Q: A phenylalanine lies on a strand of Immunity protein 53, in the site facing this antibody Fv. Here are the sequences.

Target: MIVRGWSNGSPRLSGAGYGLRLSAADRDQHFRREWTFVEIDLGPYGMTNVALSASFWRTCIELRCADVGHWLVAQQLAPWPKGAPPHLNLEHLGDARFRLTNQK

Starting antibody: VH: QVQLVQSGAEVKKPGASVKVSCKAFGYTSTGYRIHWVRQAPGQGLEWVGWIIMSDGSTNYAQKFQGRVTMTRDTSISTAYMELSRLRSDDTAVYYCARFVEARGSLDIWGQGTMVTVSS VL: DIQMTQSPSSVSASVGDRVTIACRASESVSIFFNWYQQRPGKAPQLLIYAASTLQSGVPSRFSGSGSGTDFTLTINSLQPEDFATYYCQQFTKGKATFGGGTKLEIK

Predicted structure:
């Protein structure tokens, strides 16, 4: 699935304040409500856990994770200009496992 | 009945290898990960690694990197752990356990396989 | 790797007592944290997952609390069958680490 970079109002080069934003259609297709977290494979940067909050199942469909933020910085995709988040590939590997790759 | 059944006890000499099997019953094995955990006599639990039954992907504890190989045969719902260049401090009970992704936990454990390394 | 430090290493208590066991992670593990019980000569059994959720069939006298680095297992009204060793375990960054264990002995 294609996802977008997300950041809060004060993201840091450490990766704090970053994550991924999904569409409701992709969330409903690829995620289950009984999951407590998902794993994201960041390739050379390892696996990371992302908890699924109550807001993920409402209108703020975001996977918030500092390790994803660190990956974005290391890929030279973060920070980005306001309104121009990067587009990324989040591959569903089965069950609660995913892989994040740069679309390019 | 959901269960994991492991191969029998083994006695090995230092420098040899051992291969332990873990067969799944009562559930579809390709939907899960198998973790391997060992316990030396009188000691605590030590994580060795995991294998994803569907695609064979693995991850090992740093301590075992280069000495452990995990494989599986999906046609018989069986996971394997092979530990090479054995030494006396590898003497332990080796457990396999089913990992449930939705809960991030090991819910079903095999009975354990005693591996004794002695000259 | 993340280190898990359990305390105490052993505790002796009477039936009916309340016992607490602590576990500390060397860095935050959020709620990606489990407790296991191992009775003598048996394989471990899952007790608590996601820091505080009881596994099906686990008696309500068991409870877990904590998030981040500091976690507690509590046994209310200790029973004779609770004589066992208890292990904490984290699962983050694709790897697991167990604590050193706490042996619970019944007086």
């Amino acid at each position: 699935m294609i996802v977008r970079g997300w950041s809060n109002g004060s993201p840091r080069l450490s990766g704090a304040g970053y994550g991924l934003r999904l569409s409701a259609a992709d969330r409903d297709q690829h995620f289950r409500r009984e999951w407590t977290f998902v794993e994201i494979d960041l390739g050379p940067y390892g696996m990371t856990n992302v908890a699924l909050s109550a807001s993920f199942w409402r209108t703020c469909i975001e996977l918030r994770c500092a390790d994803v933020g660190h990956w974005l910085v290391a890929q030279q995709l973060a920070p980005w200009p306001k309104g121009a988040p990067p587009h990324l590939n989040l591959e569903h590997l089965g069950d609660a496992r995913f892989r994040l790759t740069n679309q390019k | 009945q959901v269960q994991l059944v492991q191969s029998g006890a083994e006695v090995k000499k230092p420098g040899a290898s051992v291969k332990v099997s873990c067969k799944a019953f009562g559930y579809t094995s390709t939907g899960y990960r198998i973790h391997w955990v060992r316990q030396a006599p009188g000691q605590g639990l030590e994580w060795v690694g995991w294998i994803i039954m569907s695609d064979g992907s693995t991850n090992y504890a740093q301590k075992f990197q280069g000495r452990v190989t995990m494989t599986r045969d999906t046609s018989i719902s069986t996971a394997y752990m092979e530990l090479s260049r054995l030494r006396s401090d590898d003497t332990a009970v080796y457990y396999c356990a089913r990992f449930v992704e939705a809960r991030g936990s090991l819910d079903i454990w095999g009975q354990g396989t005693m591996v004794t390394v002695s000259s | 790797d993340i280190q898990m430090t359990q305390s105490p290493s052993s505790v002796s208590a009477s039936v009916g007592d309340r016992v607490t066991i602590a576990c500390r992670a060397s860095e935050s593990v959020s709620i990606f944290f489990n407790w296991y019980q191992q009775r003598p000569g048996k394989a471990p059994q899952l007790l608590i997952y996601a820091a505080s959720t009881l596994q099906s069939g686990v008696p309500s006298r068991f409870s877990g609390s904590g998030s981040g680095t500091d976690f507690t297992l509590t046994i209310n009204s200790l029973q004779p069958e609770d004589f066992a060793t208890y292990y904490c375990q984290q699962f983050t960054k694709g790897k697991a680490t167990f604590g050193g264990g706490t042996k619970l002995e019944i007086k």

How should I read the results for its mutants?

A: All structures and binding effects here are computed, and only experiments could confirm them. Each mutant is compared with the current lead, initially the starting antibody. Numbering runs sequentially along each chain, with no antibody scheme, and that target phenylalanine is Phe37.

Q: Light-chain Lys93, in CDR-L3, only grazes the target's Met47, Thr48, Asn49 and Asp67. Does binding survive K93L intact?

A: No, it is predicted to weaken. The mutant has no reliable pose, but leucine removes a positive charge near the target's Asp67, which may matter.

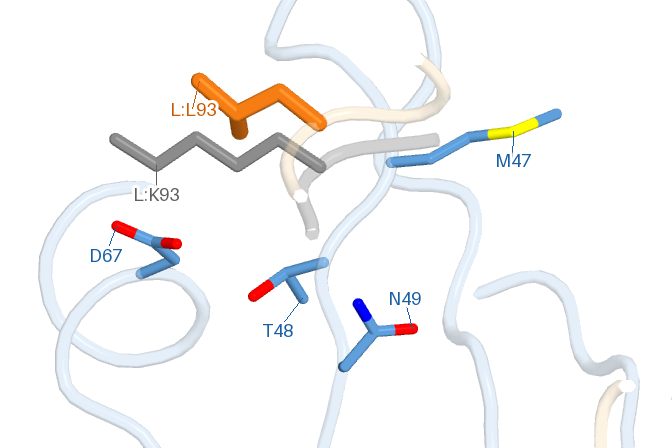
Light-chain K93L beside target Met47, Thr48, Asn49 and Asp67, with the old side chain gray, the new one orange and target residues blue. These views use one predicted model apiece and draw its polar contacts as dashes; the description keeps to bonds found in a majority of the models.

Q: Heavy-chain Arg33, in CDR-H1, forms a salt bridge with the target's Glu39 but sits near its like-charged Arg97. Tell me plainly whether R33H helps or harms.

A: It harms predicted binding. The new contacts are uncertain, though histidine, shorter and mostly neutral, probably cannot replace the bridge.

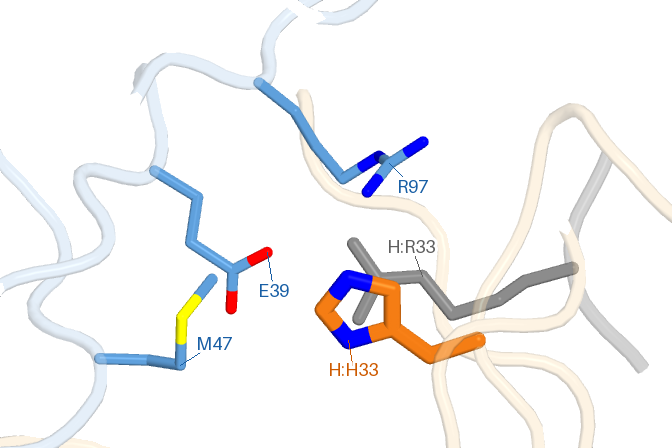
Heavy-chain R33H with target Glu39, Met47 and Arg97.

Q: Explain what heavy-chain R33M does in place of that same bridging arginine.

A: It impairs modelled binding, and no dependable structure emerges. Methionine is long and flexible but uncharged, suggesting that reach alone is insufficient beside the target's Glu39.

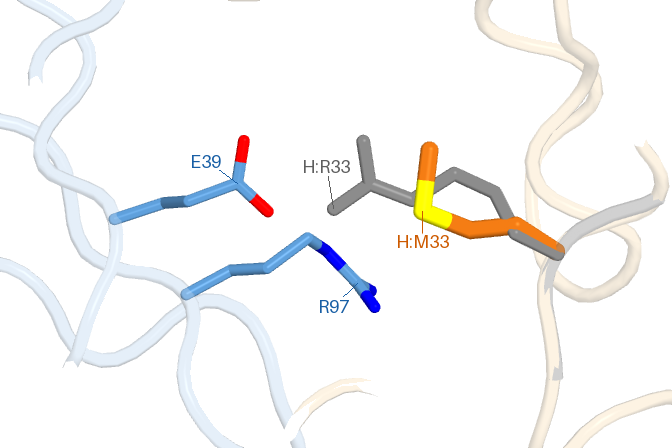
Heavy-chain R33M, laid onto the current lead's pose, with target Glu39 and Arg97.

Q: Back at the loosely contacting light-chain Lys93, does binding go down after K93I?

A: Yes, it is expected to drop. Isoleucine's placement is unclear, but like leucine it offers only hydrocarbon to the target's acidic Asp67.

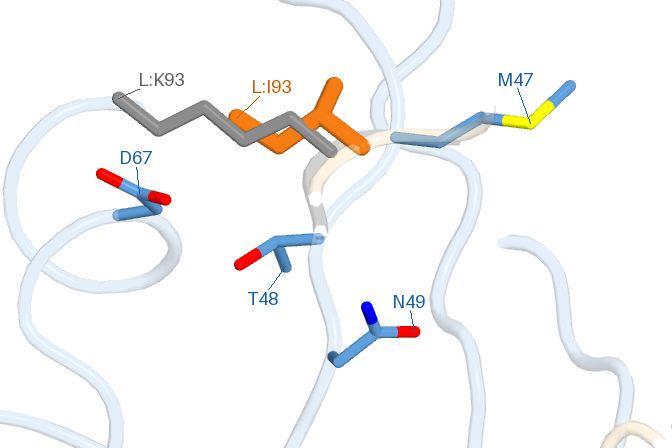
Light-chain K93I with target Met47, Thr48, Asn49 and Asp67.

Q: Light-chain Phe32, in CDR-L1, rests against the target's Phe37, Asn49 and Ala51. Would F32L strengthen the grip?

A: No, the predicted grip weakens. Without a trustworthy pose, I can only infer that leucine covers these strand residues less well than a broad aromatic ring.

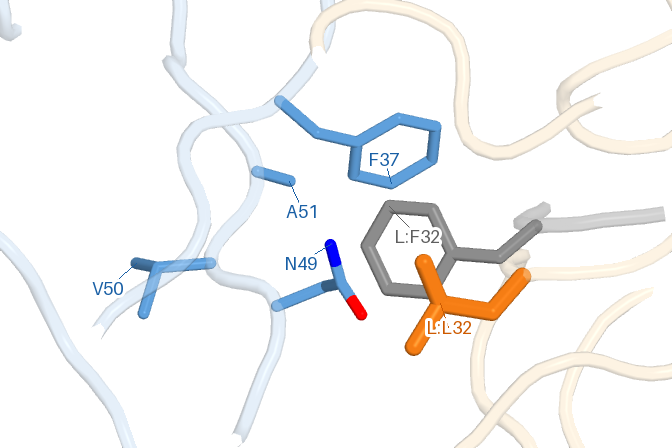
Light-chain F32L with target Phe37, Asn49, Val50 and Ala51.

Q: Light-chain K93F puts a ring where lysine skims the target's Met47 and Asp67. Is it likely to be harmful?

A: Yes, the prediction is for weaker binding, with the geometry unresolved. Leucine, isoleucine and phenylalanine all fall behind here, which points to the lost charge more than to any one shape.

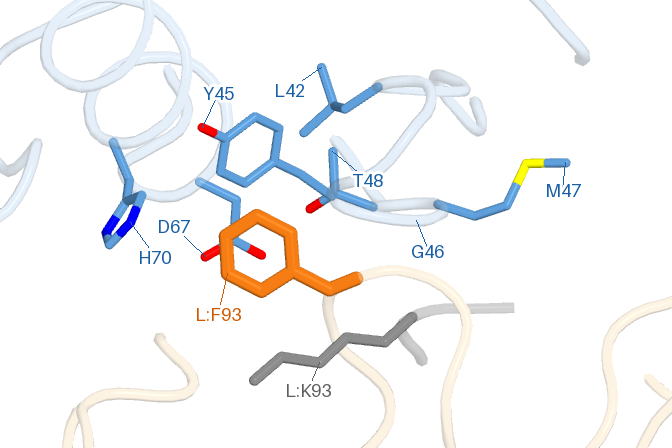
Light-chain K93F amid target residues including Tyr45, Met47, Asp67 and His70.

Q: Heavy-chain Glu101, in CDR-H3, lies against the target's Asp95 and Arg97. It forms a salt bridge with Arg97 but is close to the negative charges of Glu39 and Asp95. Does binding survive E101K?

A: Yes, computed binding stays about level, and the current lead is kept. The contacts cannot be assigned. Relief from acidic neighbours might offset the lost bridge.

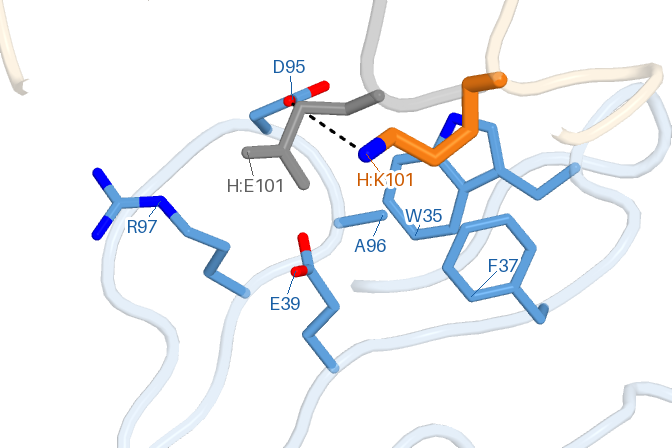
Heavy-chain E101K with target residues including Glu39, Asp95, Ala96 and Arg97.

Q: Heavy-chain Gly104, also in CDR-H3, just brushes the target's Phe37. Does G104M help or harm?

A: It harms binding in the prediction, which gives no firm pose. There may be too little room for methionine, or the loop may need glycine's flexibility.

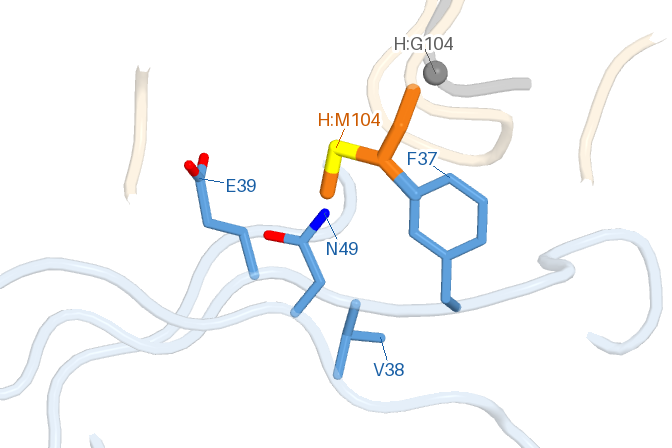
Heavy-chain G104M with target Phe37, Val38, Glu39 and Asn49.

Q: What does heavy-chain E101R do, replacing the glutamate that pairs with the target's Arg97?

A: It impairs predicted binding. No reliable contacts explain why arginine fares worse than lysine. Its bulkier tip may fit poorly, and reversing the charge is apparently not enough to help.

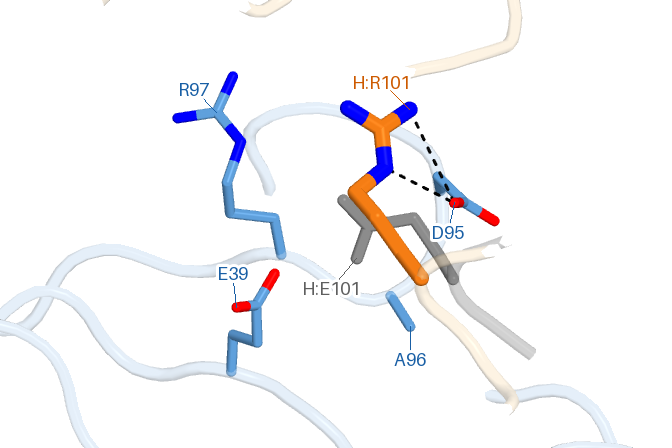
Heavy-chain E101R with target Glu39, Asp95, Ala96 and Arg97.

Q: Does binding fall when heavy-chain R33Y replaces the partner of the target's Glu39?

A: Yes, it is computed to fall. Where the ring settles is uncertain. Tyrosine can donate a hydrogen bond, but that seems a poor substitute for a charge pair.

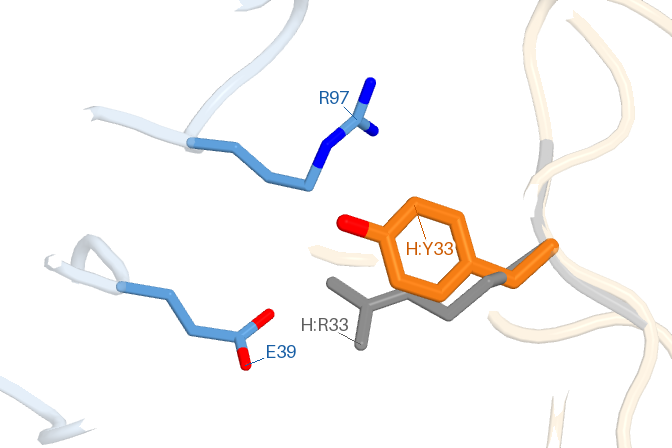
Heavy-chain R33Y, superimposed on the current lead's pose, with target Glu39 and Arg97.

Q: Light-chain Lys93 hardly reaches the target's Asp67. Would K93R tighten the hold?

A: Yes, predicted binding strengthens, and this mutant becomes the current lead. Light-chain Arg93 forms a salt bridge with Asp67, on a target helix. Arginine keeps the charge that the hydrophobic replacements lack, and its longer reach probably closes the gap.

Other contacts shift too. Heavy-chain Ala102 gains a backbone-to-backbone hydrogen bond with target Phe37 and loses a hydrogen bond to Thr36. Light-chain Ile31 and Phe32 now meet target Phe37 and Val50, respectively, while light-chain Phe91 leaves target Glu39.

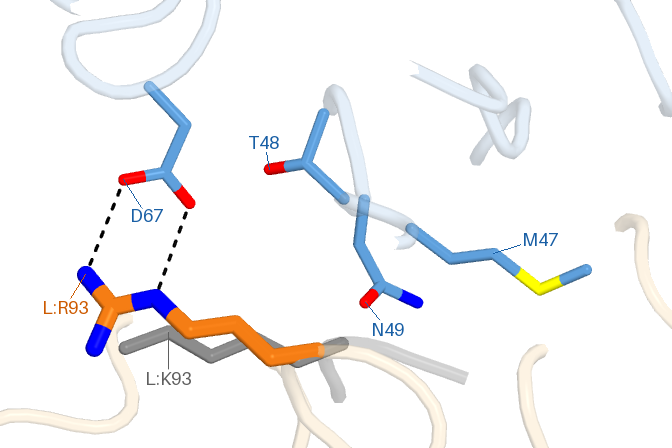
Light-chain K93R with target Met47, Thr48, Asn49 and Asp67.

Q: Next door, light-chain Gly94 makes only faint contact with the target's Met47. Is G94K likely to hurt?

A: Yes, modelled binding is far worse, with no credible pose. A long side chain may crowd the interface or distort CDR-L3 beside the new salt bridge.

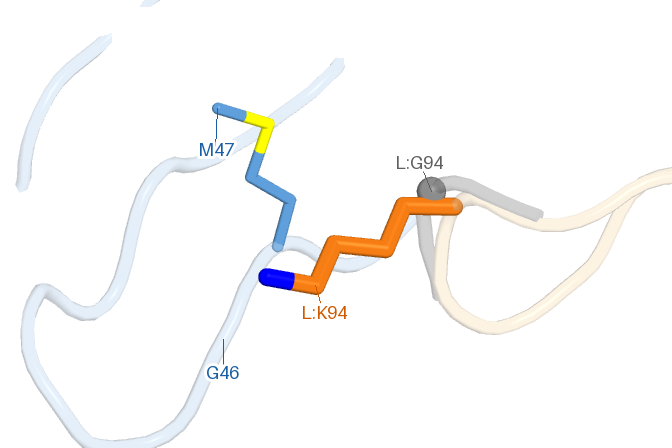
Light-chain G94K with target Gly46 and Met47.

Q: In the current lead, heavy-chain Glu101 still lies against and pairs with the target's Arg97, close to its Glu39. Does binding withstand E101T?

A: Yes, and it is predicted to improve greatly, so E101T joins light-chain K93R in the current lead. Threonine hydrogen-bonds to the target's Asp95 and nestles against Ala96. A short, neutral, polar residue seems to suit this patch of mixed charges better than glutamate, lysine or arginine, even at the cost of a salt bridge.

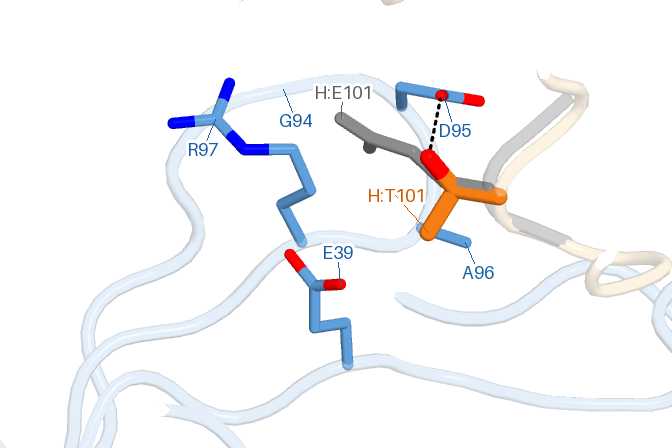
Heavy-chain E101T with target Glu39, Gly94, Asp95, Ala96 and Arg97.

Q: Heavy-chain Arg103, in CDR-H3, has only a glancing contact with the target's Phe37. Is R103W a help or a harm?

A: A large harm, by the prediction. The pose is uncertain, and so slight an original contact does not explain the size of the loss.

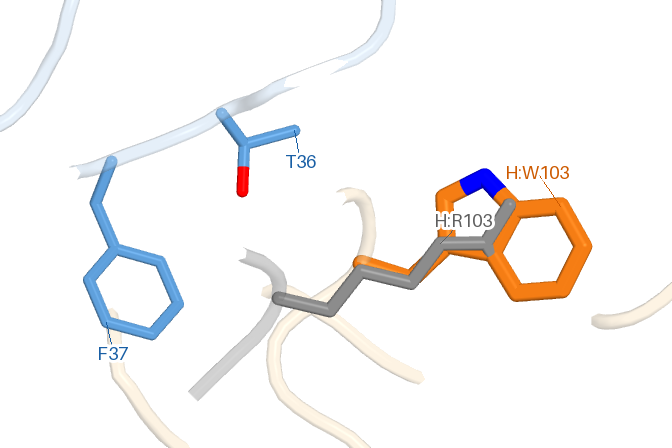
Heavy-chain R103W with target Thr36 and Phe37.

Q: Heavy-chain Arg33 still bridges to the target's Glu39 while sitting near its Arg97. Explain what reversing the charge with R33D does.

A: It severely impairs computed binding. Aspartate forms a salt bridge with target Arg97 but now faces the like charge of Glu39. Heavy-chain Thr101 gains contact with target Glu39 and a hydrogen bond to Arg97, while heavy-chain Trp50 loses its packing against target Met47. Together with histidine, methionine and tyrosine, this suggests that pairing with Glu39 is what counts here.

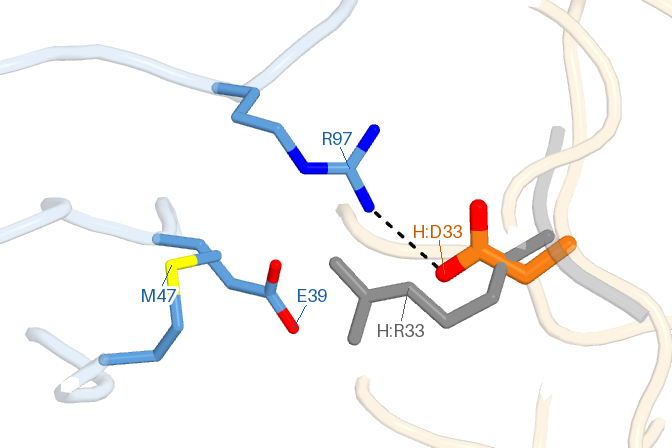
Heavy-chain R33D with target Glu39, Met47 and Arg97.

Q: Light-chain Thr92, in CDR-L3, scarcely meets the target's Asn49. Would T92K strengthen binding?

A: Yes, it is predicted to, and the mutation is carried forward. Light-chain Lys92 makes backbone hydrogen bonds with target Asn49, and light-chain Phe32 picks up contact with target Ala51. Since the bonds involve the backbone, the benefit may come from how the loop sits more than from lysine's charge.

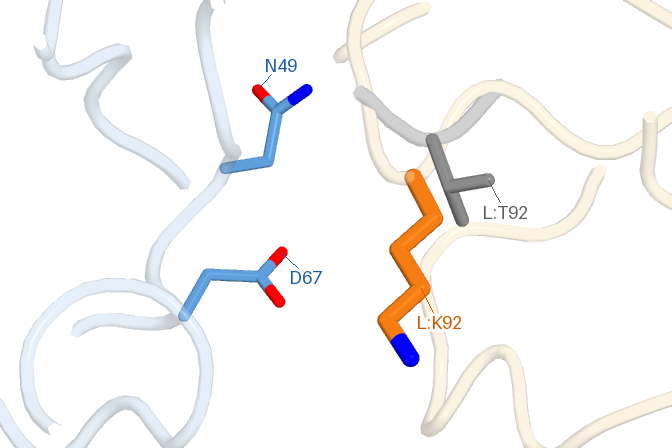
Light-chain T92K with target Asn49 and Asp67.

Q: Which design comes out best overall?

A: The one with heavy-chain E101T and light-chain T92K+K93R. Its predicted binding is far better than the starting antibody's, and its interface is modelled with confidence.

Its sequence: VH: QVQLVQSGAEVKKPGASVKVSCKAFGYTSTGYRIHWVRQAPGQGLEWVGWIIMSDGSTNYAQKFQGRVTMTRDTSISTAYMELSRLRSDDTAVYYCARFVTARGSLDIWGQGTMVTVSS VL: DIQMTQSPSSVSASVGDRVTIACRASESVSIFFNWYQQRPGKAPQLLIYAASTLQSGVPSRFSGSGSGTDFTLTINSLQPEDFATYYCQQFKRGKATFGGGTKLEIK

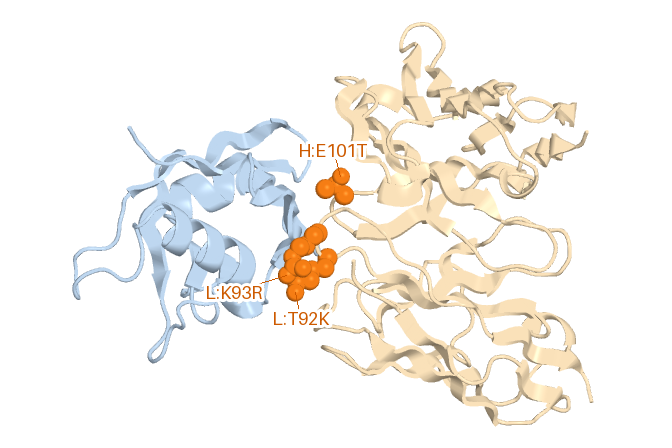
The whole final complex, with the target pale blue, the antibody pale orange and the side chains that differ from the start as orange spheres.

Q: So what does this target want from a binder?

A: The predictions favor arginines at heavy-chain 33 and light-chain 93, paired with the target's Glu39 and Asp67. At heavy-chain 101 they favor small, neutral threonine against the target loop bearing Asp95 and Ala96, and at light-chain 32 an aromatic ring over the target's Phe37, Asn49, Val50 and Ala51. Backbone hydrogen bonds complete the modelled interface, from heavy-chain Ala102 to target Thr36 and Phe37, and from light-chain Phe91 and Lys92 to target Asn49.

They disfavor hydrophobic residues at light-chain 93, loss or reversal of the charge at heavy-chain 33, and arginine at heavy-chain 101. They also disfavor the larger replacements at light-chain Gly94 and heavy-chain Arg103 and Gly104, so a residue that makes little contact is not necessarily free to change.